Interviewer: A phenylalanine stands out on this target, one of an adjacent pair on a helix. The protein is a VapC family toxin from a type II toxin-antitoxin system of Algoriphagus, possibly just one domain of it.

The target sequence: MRIFFDVNTILDFFLERSPNQSVVNSLFEKLDQGKITGFITISVIQTCSYYLAQAKGTQVTKEIVGIICRKFQLIEGTKMDVMSAVESSHDDIEDAIHFFTCLSNGIQ

The starting nanobody, numbered sequentially rather than by an antibody scheme: QVQLVESGGGLVQPRGSLRLSCAASGFTKGIYAISWYRQAPGKEREMVSTIIFRNDSTNYSDSVKGRFTISRDNAKNTVYLHMNSLKPEDTAVYYCNALRDFYLPWGQGTQVTVSS

This is the structural model for those sequences.
């Protein structure tokens, strides 16, 4: 199963902040067991790093980013993916960019 | 599984000292960091100090910097928090937490009470 992970899912796990924390924990357990393949963008890593550093400090955040890079597969968006998002009817431009990036990388 | 057990909490007078211990057991290979957190009644849990296992680098919150020292016994999977110059504001339950891939175990907590 191939799943894209957004900022909120990653922060919910590492900051233990979800009202459905057991569901989030189960998702990361499946990722760790290899039952799912997780995909992430550099922009998601950058945004997560900002919030993780505020909560856990810079040193722990570097270790977390290392774990993320080893456990996730990185995908990249292109100018074409961004322009598709701009031209779409999606209301949230960040989500639209992720959607078209996933489509161009054969995810979902 | 990794299990964490805190010890060393207690009642202490202002300007006193305590040493907390966080003993890690079970499958401890691959721990990246151990952090101390504290939670006072009615407040959110806050980071106090961290030690990184890869290089033994340390970090402290501004509220404890210069008064608290984190250290580890490299051979024993035990992390210490040396607390000096204790203030009533340091009164809290102290927890240790480990970072090990996608596993974030917590200890049960140990109470530190600084009375006036």
């Amino acid at each position: 199963m191939r799943i894209f992970f957004d900022v909120n899912t990653i922060l919910d796990f590492f900051l233990e902040r979800s009202p459905n924390q057991s569901v989030v924990n189960s998702l990361f357990e499946k990722l760790d067991q290899g039952k799912i393949t997780g995909f992430i963008t550099i922009s998601v890593i950058q945004t997560c790093s900002y919030y993780l550093a505020q909560a856990k400090g810079t040193q722990v955040t570097k270790e977390i980013v290392g774990i993320i890079c080893r456990k996730f597969q990185l995908i990249e968006g292109t100018k074409m993916d961004v322009m598709s998002a701009v031209e779409s009817s999606h209301d949230d431009i960040e989500d639209a960019i992720h959607f078209f990036t996933c489509l161009s990388n054969g995810i979902q | 599984q990794v299990q964490l057990v805190e010890s060393g909490g207690g009642l202490v007078q202002p300007r006193g000292s305590l040493r907390l211990s966080c003993a890690a057991s079970g499958f401890t290979k691959g721990i990246y960091a151990i952090s101390w957190y504290r939670q006072a009644p009615g407040k959110e849990r806050e980071m106090v100090s961290t030690i990184i296992f890869r290089n033994d680098s340390t970090n402290y919150s501004d509220s404890v910097k210069g008064r608290f020292t984190i250290s580890r016994d490299n051979a024993k999977n035990t992390v210490y928090l040396h607390m000096n110059s204790l203030k009533p504001e340091d009164t809290a339950v102290y927890y240790c937490n480990a970072l090990r891939d996608f596993y974030l175990p917590w200890g049960q907590g140990t109470q530190v009470t600084v009375s006036s």

How does the binder meet that residue?

Designer: The target's Phe13 and its neighbor Phe14 lie against the binder's CDR3, while CDR2 reaches the helix carrying the target's Val60 and Glu63. Every structure and binding effect here is predicted, with no binder made or tested. Each round alters the best design so far, which we call the reference.

Interviewer: The binder's Leu99, in CDR3, rests against the target's Glu63, Ile64 and Ile67. Does the replacement L99N reduce affinity?

Designer: Yes, predicted affinity falls sharply, and no reliable binding arrangement emerges. A polar amide is probably a poor substitute for leucine against two isoleucines.

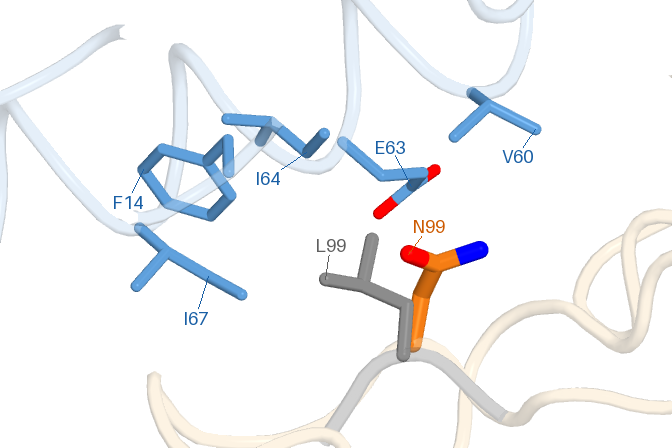
L99N near the target's Glu63, Ile64 and Ile67, with the old side chain gray, the new one orange and target residues blue. These views use one predicted model apiece and draw its polar contacts as dashes; some don't hold up in repeat predictions, and the text doesn't count them.

Interviewer: Also in CDR3, Phe102 nestles among the target's Phe13, Phe14, Phe28, Leu31, Asp32, Ile67, Lys71 and Phe72. What does F102N do to affinity?

Designer: It greatly reduces predicted affinity, leaving the placement uncertain. Lost packing in this largely hydrophobic pocket may contribute, though one replacement cannot show that the ring is required.

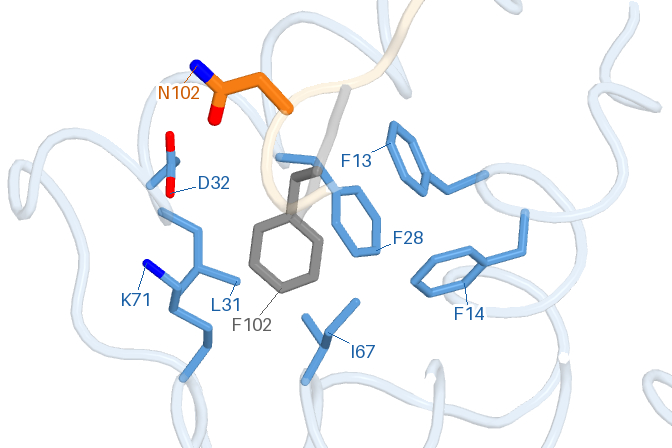
F102N laid onto the earlier design's pose, among the target's Phe13, Phe14, Phe28 and Leu31.

Interviewer: Tyr32 in CDR1 leans on the target's Ile67 and hydrogen-bonds to its Arg70. If I dropped Y32K from the panel, would I miss a better binder?

Designer: Yes, it is predicted to bind better and becomes the reference. Lys32 loses both contacts and sits near the similarly charged Arg70, while the binder's Asn59 gains contact with the target's Gln59. The local chemistry doesn't explain the gain.

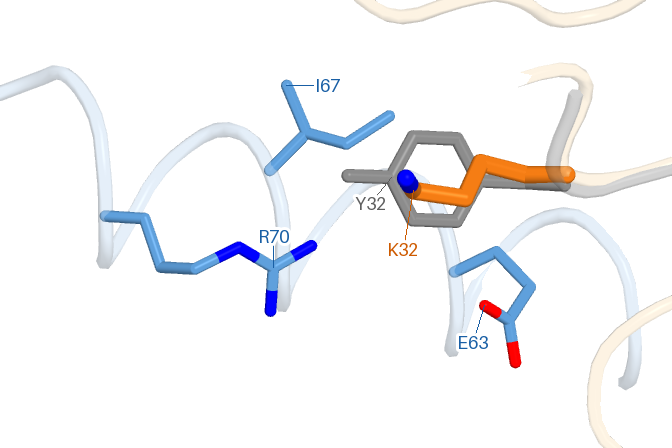
Y32K beside the target's Glu63, Ile67 and Arg70.

Interviewer: In CDR2, Ile52 lies on the target's Gln59, Val60 and Glu63, and Thr58 grazes Gln59. In CDR3, Asn97 grazes the target's Lys56, and Asp101 forms a salt bridge with Lys71 near the target's Asp32. What does I52L/T58N/N97I/D101I do to binding?

Designer: It weakens predicted binding greatly, and the complex is unresolved. Isoleucine cannot keep the salt bridge, but the blame could lie with any of these replacements.

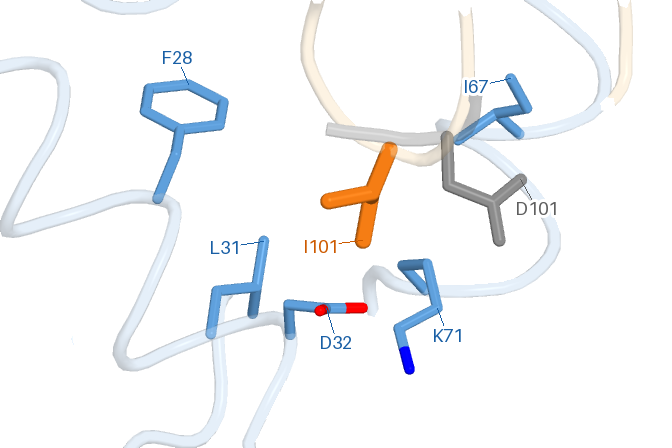
D101I near the target's Asp32, Ile67 and Lys71.

Interviewer: D101P alters only that aspartate, the partner of the target's Lys71. Is weaker binding predicted than for the reference?

Designer: Yes, much weaker binding is predicted. Pro101 rests on the target's Ile67, the salt bridge is gone, and the binder's Asn59 leaves the target's Gln59. Proline removes the charge and constrains the backbone, and either could hurt.

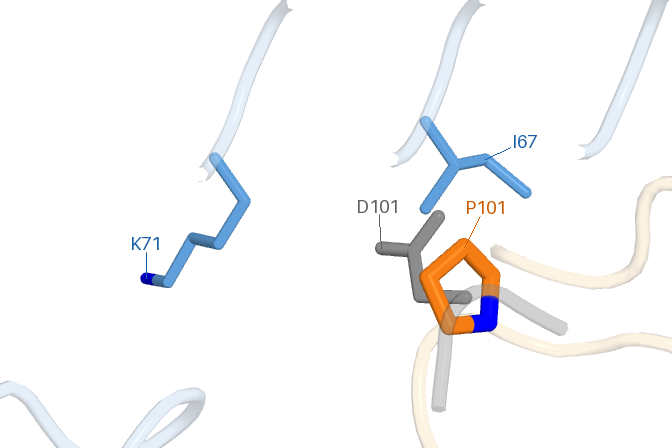
D101P beside the target's Ile67 and Lys71.

Interviewer: Ser57 in CDR2 only brushes the target's Gln59. Does S57K reduce affinity?

Designer: No, it raises predicted affinity, and the reference now carries Y32K/S57K. Lys57 lies along Gln59, the binder's Arg54 settles against the target's Glu63, and the binder's Asn59 hydrogen-bonds to the backbone of the target's Thr58. A snugger CDR2 may outweigh having both Lys57 and Arg54 near the target's positive Lys62.

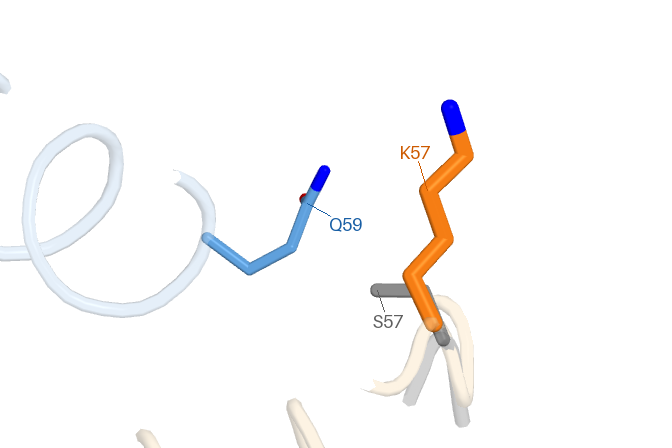
S57K beside the target's Gln59.

Interviewer: Now S35T/I52E/N59G/F102Y. Ser35 in CDR1 skims the target's Val60, Ile52 covers it, Asn59 bonds to the target's backbone at Thr58 and Gln59, and Phe102 fills the pocket. What happens to affinity?

Designer: Predicted affinity drops steeply, with no dependable pose. Glu52 would bring a negative charge toward the target's Glu63, and Tyr102 would add a hydroxyl to the pocket, but neither is isolated as the cause.

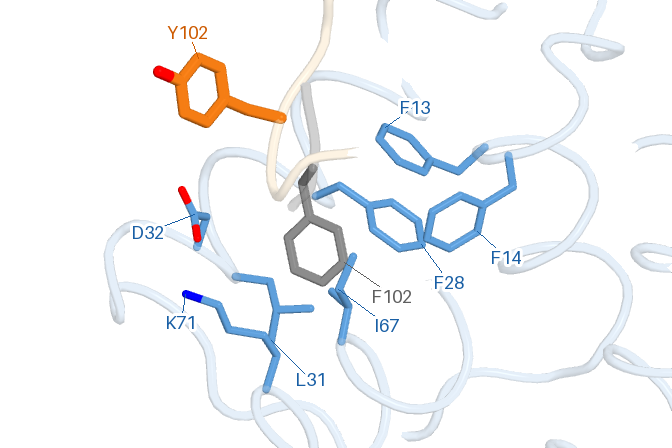
F102Y laid onto the earlier design's pose, among the target's Phe13, Phe14, Phe28 and Leu31.

Interviewer: Thr28 in CDR1 has no lasting contact with the target. I'm tempted to skip T28V. Would I miss a better binder?

Designer: No, it is predicted to bind about the same, so the reference stands. Valine makes no lasting contact either, which probably explains the indifference.

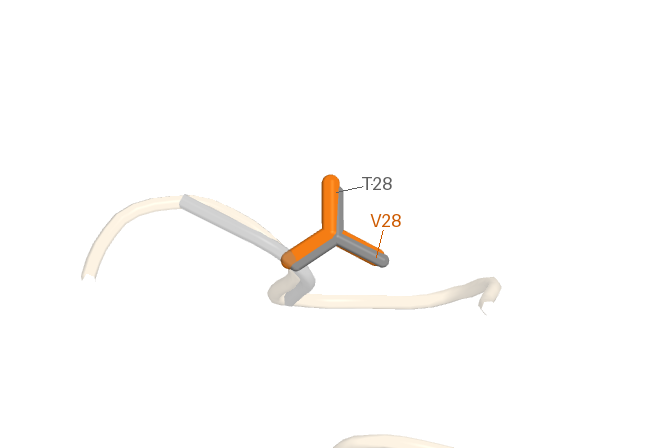
T28V, with no target residue close enough to be drawn.

Interviewer: The binder's Lys32 sits near the target's Arg70. What does K32H do to binding?

Designer: Nothing notable; predicted binding holds steady, and lysine stays. His32 rests on the target's Ile67 and avoids the like-charge pairing, yet those apparent advantages bring no clear gain.

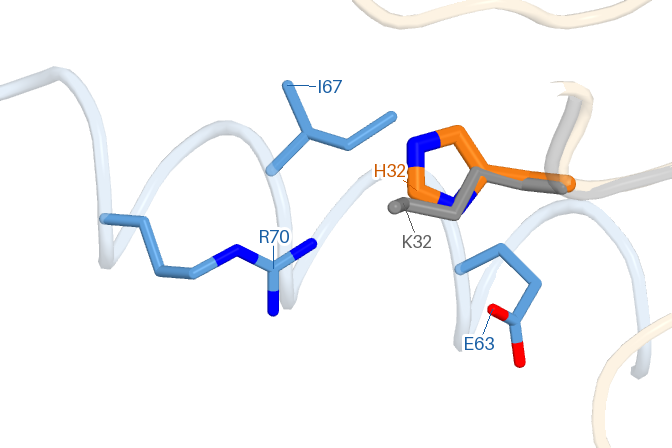
K32H beside the target's Glu63, Ile67 and Arg70.

Interviewer: K32R/F53S/D56G/K57G changes that same lysine, the CDR2 residues Phe53 and Asp56, which lack steady contacts, and Lys57, which lies on the target's Gln59. Is weaker binding predicted for this variant?

Designer: No, comparable binding is predicted, and the reference is unchanged. Arg32 touches the target's Ile67 while still near Arg70, and the binder's Leu104 reaches the target's Glu16. Ser53, Gly56 and Gly57 make no steady contacts. Gains may offset losses, but Lys57 seems dispensable in this combination.

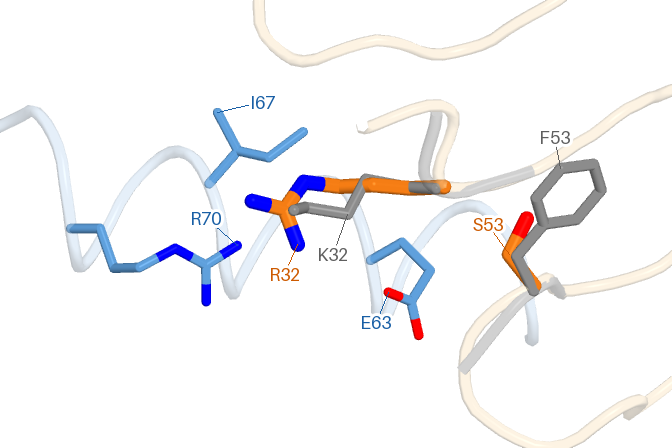
K32R and F53S, with the target's Glu63, Ile67 and Arg70.

Interviewer: Arg54 forms a salt bridge with the target's Glu63. S35A/R54Y/K57R/F102T replaces it, along with Ser35 by the target's Val60, Lys57 on its Gln59 and Phe102 in the pocket. Does that reduce affinity?

Designer: Yes, predicted affinity is far lower, and no convincing complex forms. Tyrosine cannot supply the salt bridge and threonine would fill less of the pocket, though their effects can't be separated from the rest.

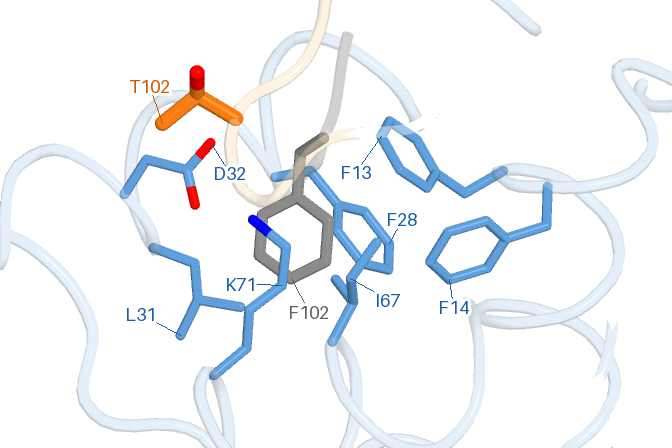
F102T among the target's Phe13, Phe14, Phe28 and Leu31.

Interviewer: Thr50 in CDR2 touches the target's Val60, Lys57 and Asn59 meet its Gln59, and Leu99 sits on its Ile64 and Ile67. What does T50D/K57Y/N59L/L99V do to affinity?

Designer: It reduces predicted affinity severely, without a trustworthy pose. Plausible contributors include a charge against Val60, lost hydrogen bonds from Asn59 and the shorter reach of Val99.

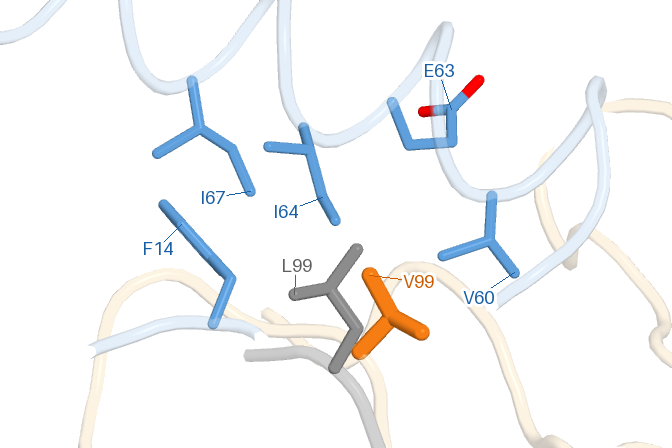
L99V laid onto the earlier design's pose, near the target's Val60, Ile64 and Ile67.

Interviewer: I52V/R54I/L99V/D101I replaces the binder's Ile52, Arg54 and Leu99, all touching the target's Glu63, and Asp101, which lies against Lys71. Would leaving it out cost me a better binder?

Designer: No, drop it; predicted binding declines drastically and the pose is undetermined. Two hydrophobic side chains shrink and two charges vanish together, so the damage may be shared.

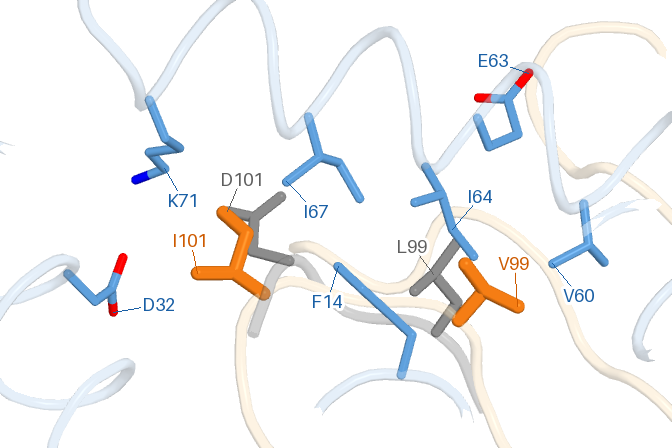
L99V and D101I laid onto the earlier design's pose, near the target's Ile64, Ile67 and Lys71.

Interviewer: Leu104 in CDR3 lies against the target's Phe13 and Phe14. What does L104F do to binding?

Designer: Predicted binding hardly moves, so leucine remains. Phe104 keeps both contacts and also reaches the target's Glu16. Either hydrophobic side chain seems to cover the two rings adequately.

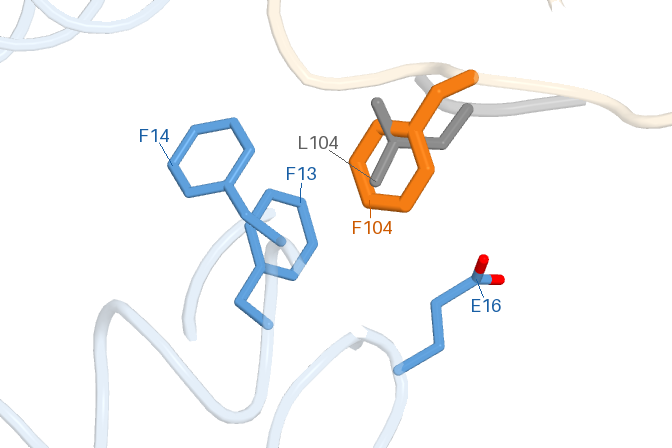
L104F beside the target's Phe13, Phe14 and Glu16.

Interviewer: Ile52 sits over the target's Gln59, Val60 and Glu63. Would one expect I52Y to bind less well than the reference?

Designer: Yes, far weaker binding is predicted, and the binder finds no clear placement. I infer a close fit for isoleucine that a bulky ring cannot match. Leucine, valine and glutamate also appear in much poorer variants, but only alongside other replacements.

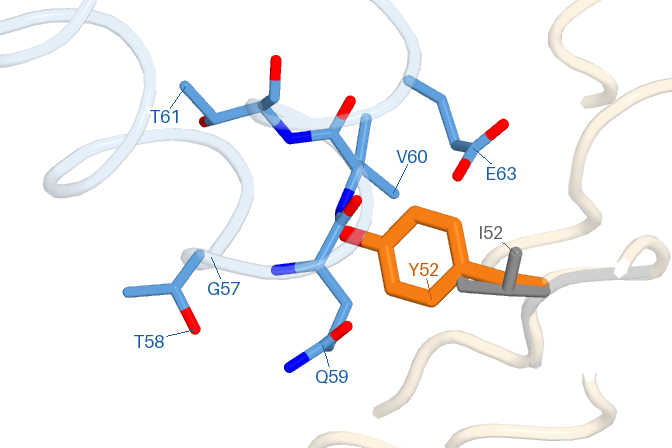
I52Y laid onto the earlier design's pose, near the target's Gln59, Val60 and Glu63.

Interviewer: Phe102 still occupies the pocket lined by the target's Phe13, Phe14, Phe28 and Leu31. Does F102E reduce affinity?

Designer: No, predicted affinity stays about level, and the reference keeps phenylalanine. Glu102 only skims the target's Phe13, Asp32 and Lys71. The binder's Leu104 loses Phe13, and Lys57 is no longer close to the target's Lys62. Meanwhile the binder's Lys32 and Asp101 meet Ile67, and Asp101 gains a salt bridge with Arg70. That rearrangement may compensate, so lost packing alone cannot explain the asparagine result.

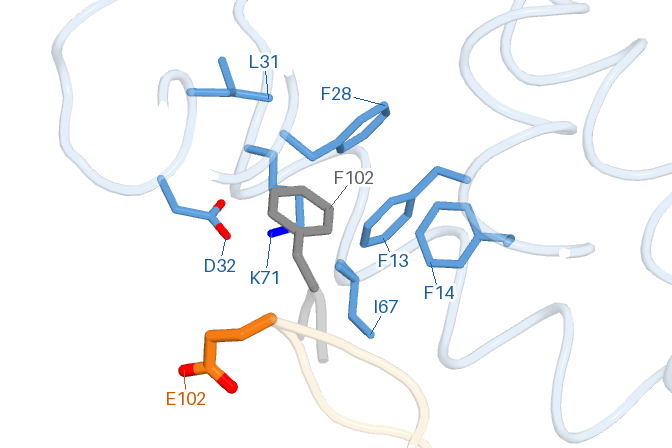
F102E among the target's Phe13, Phe14, Asp32 and Lys71.

Interviewer: K32H/F53S/D56G/R100L replaces the lysine near the target's Arg70 and three residues without steady contacts, including Arg100 in CDR3. What does it do to affinity?

Designer: It raises predicted affinity and becomes the reference. His32 rests on the target's Ile67, Leu100 brushes it, and Leu104 reaches Glu16; Ser53 and Gly56 stay clear. Less positive charge facing the target's Arg70 and Lys71 might help. R100L is the only replacement not seen in a neutral round, but it is never tried alone, so the credit goes to the combination.

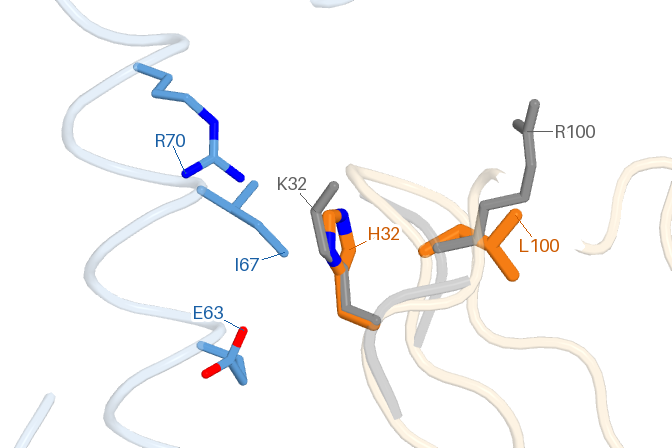
K32H and R100L, with the target's Glu63, Ile67 and Arg70.

Interviewer: Leu99 still contacts the target's Glu63, Ile64 and Ile67. Would discarding L99M mean missing a better binder?

Designer: No, predicted binding declines, though less than with asparagine, and leucine stays. Met99 keeps those contacts and adds the target's Val60, while the binder's Arg54 is no longer close to Lys62. The contacts don't account for the loss; perhaps leucine's branched shape fits better than a flexible chain.

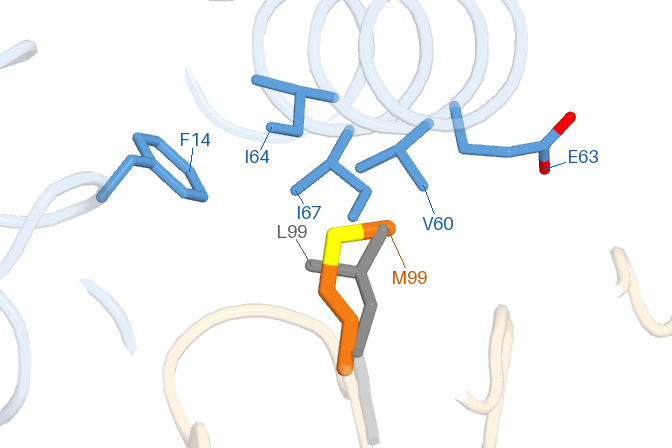
L99M near the target's Val60, Glu63, Ile64 and Ile67.

Interviewer: Which design comes out best overall?

Designer: The one carrying Y32H/F53S/D56G/S57K/R100L. It is predicted to bind far better than the start, with a confidently modelled interface.

Its sequence: QVQLVESGGGLVQPRGSLRLSCAASGFTKGIHAISWYRQAPGKEREMVSTIISRNGKTNYSDSVKGRFTISRDNAKNTVYLHMNSLKPEDTAVYYCNALLDFYLPWGQGTQVTVSS

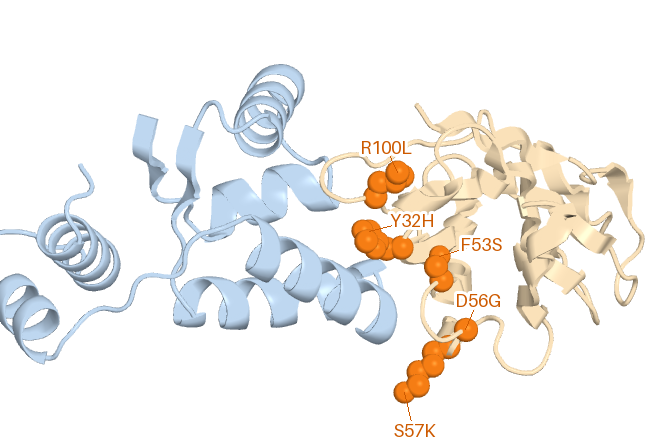
The whole final complex, with the target pale blue, the binder pale orange and side chains that differ from the start as orange spheres.

Interviewer: So what does this target want from a binder?

Designer: The predictions favor well-fitted hydrophobic side chains along the helix bearing the target's Val60, Ile64 and Ile67, specifically the binder's Ile52 and Leu99. Phe102 fills the neighboring pocket, although glutamate there fares comparably with rearranged contacts. Leucine or phenylalanine at 104 covers the target's Phe13 and Phe14.

Around that core, the favored design pairs Arg54 with the target's Glu63 and Asp101 with Lys71, and keeps Asn59 bonded to the target's backbone. The framework's Tyr37 and Trp106 hydrogen-bond to the target's Lys56 and Glu16, though neither is varied. Lysine is preferred over serine at 57, and lysine or histidine over tyrosine at 32, with Ser53, Gly56 and Leu100 supported only in combination.

The predictions argue against asparagine at 99 or 102, methionine at 99, tyrosine at 52, proline at 101, and replacing several core contacts at once.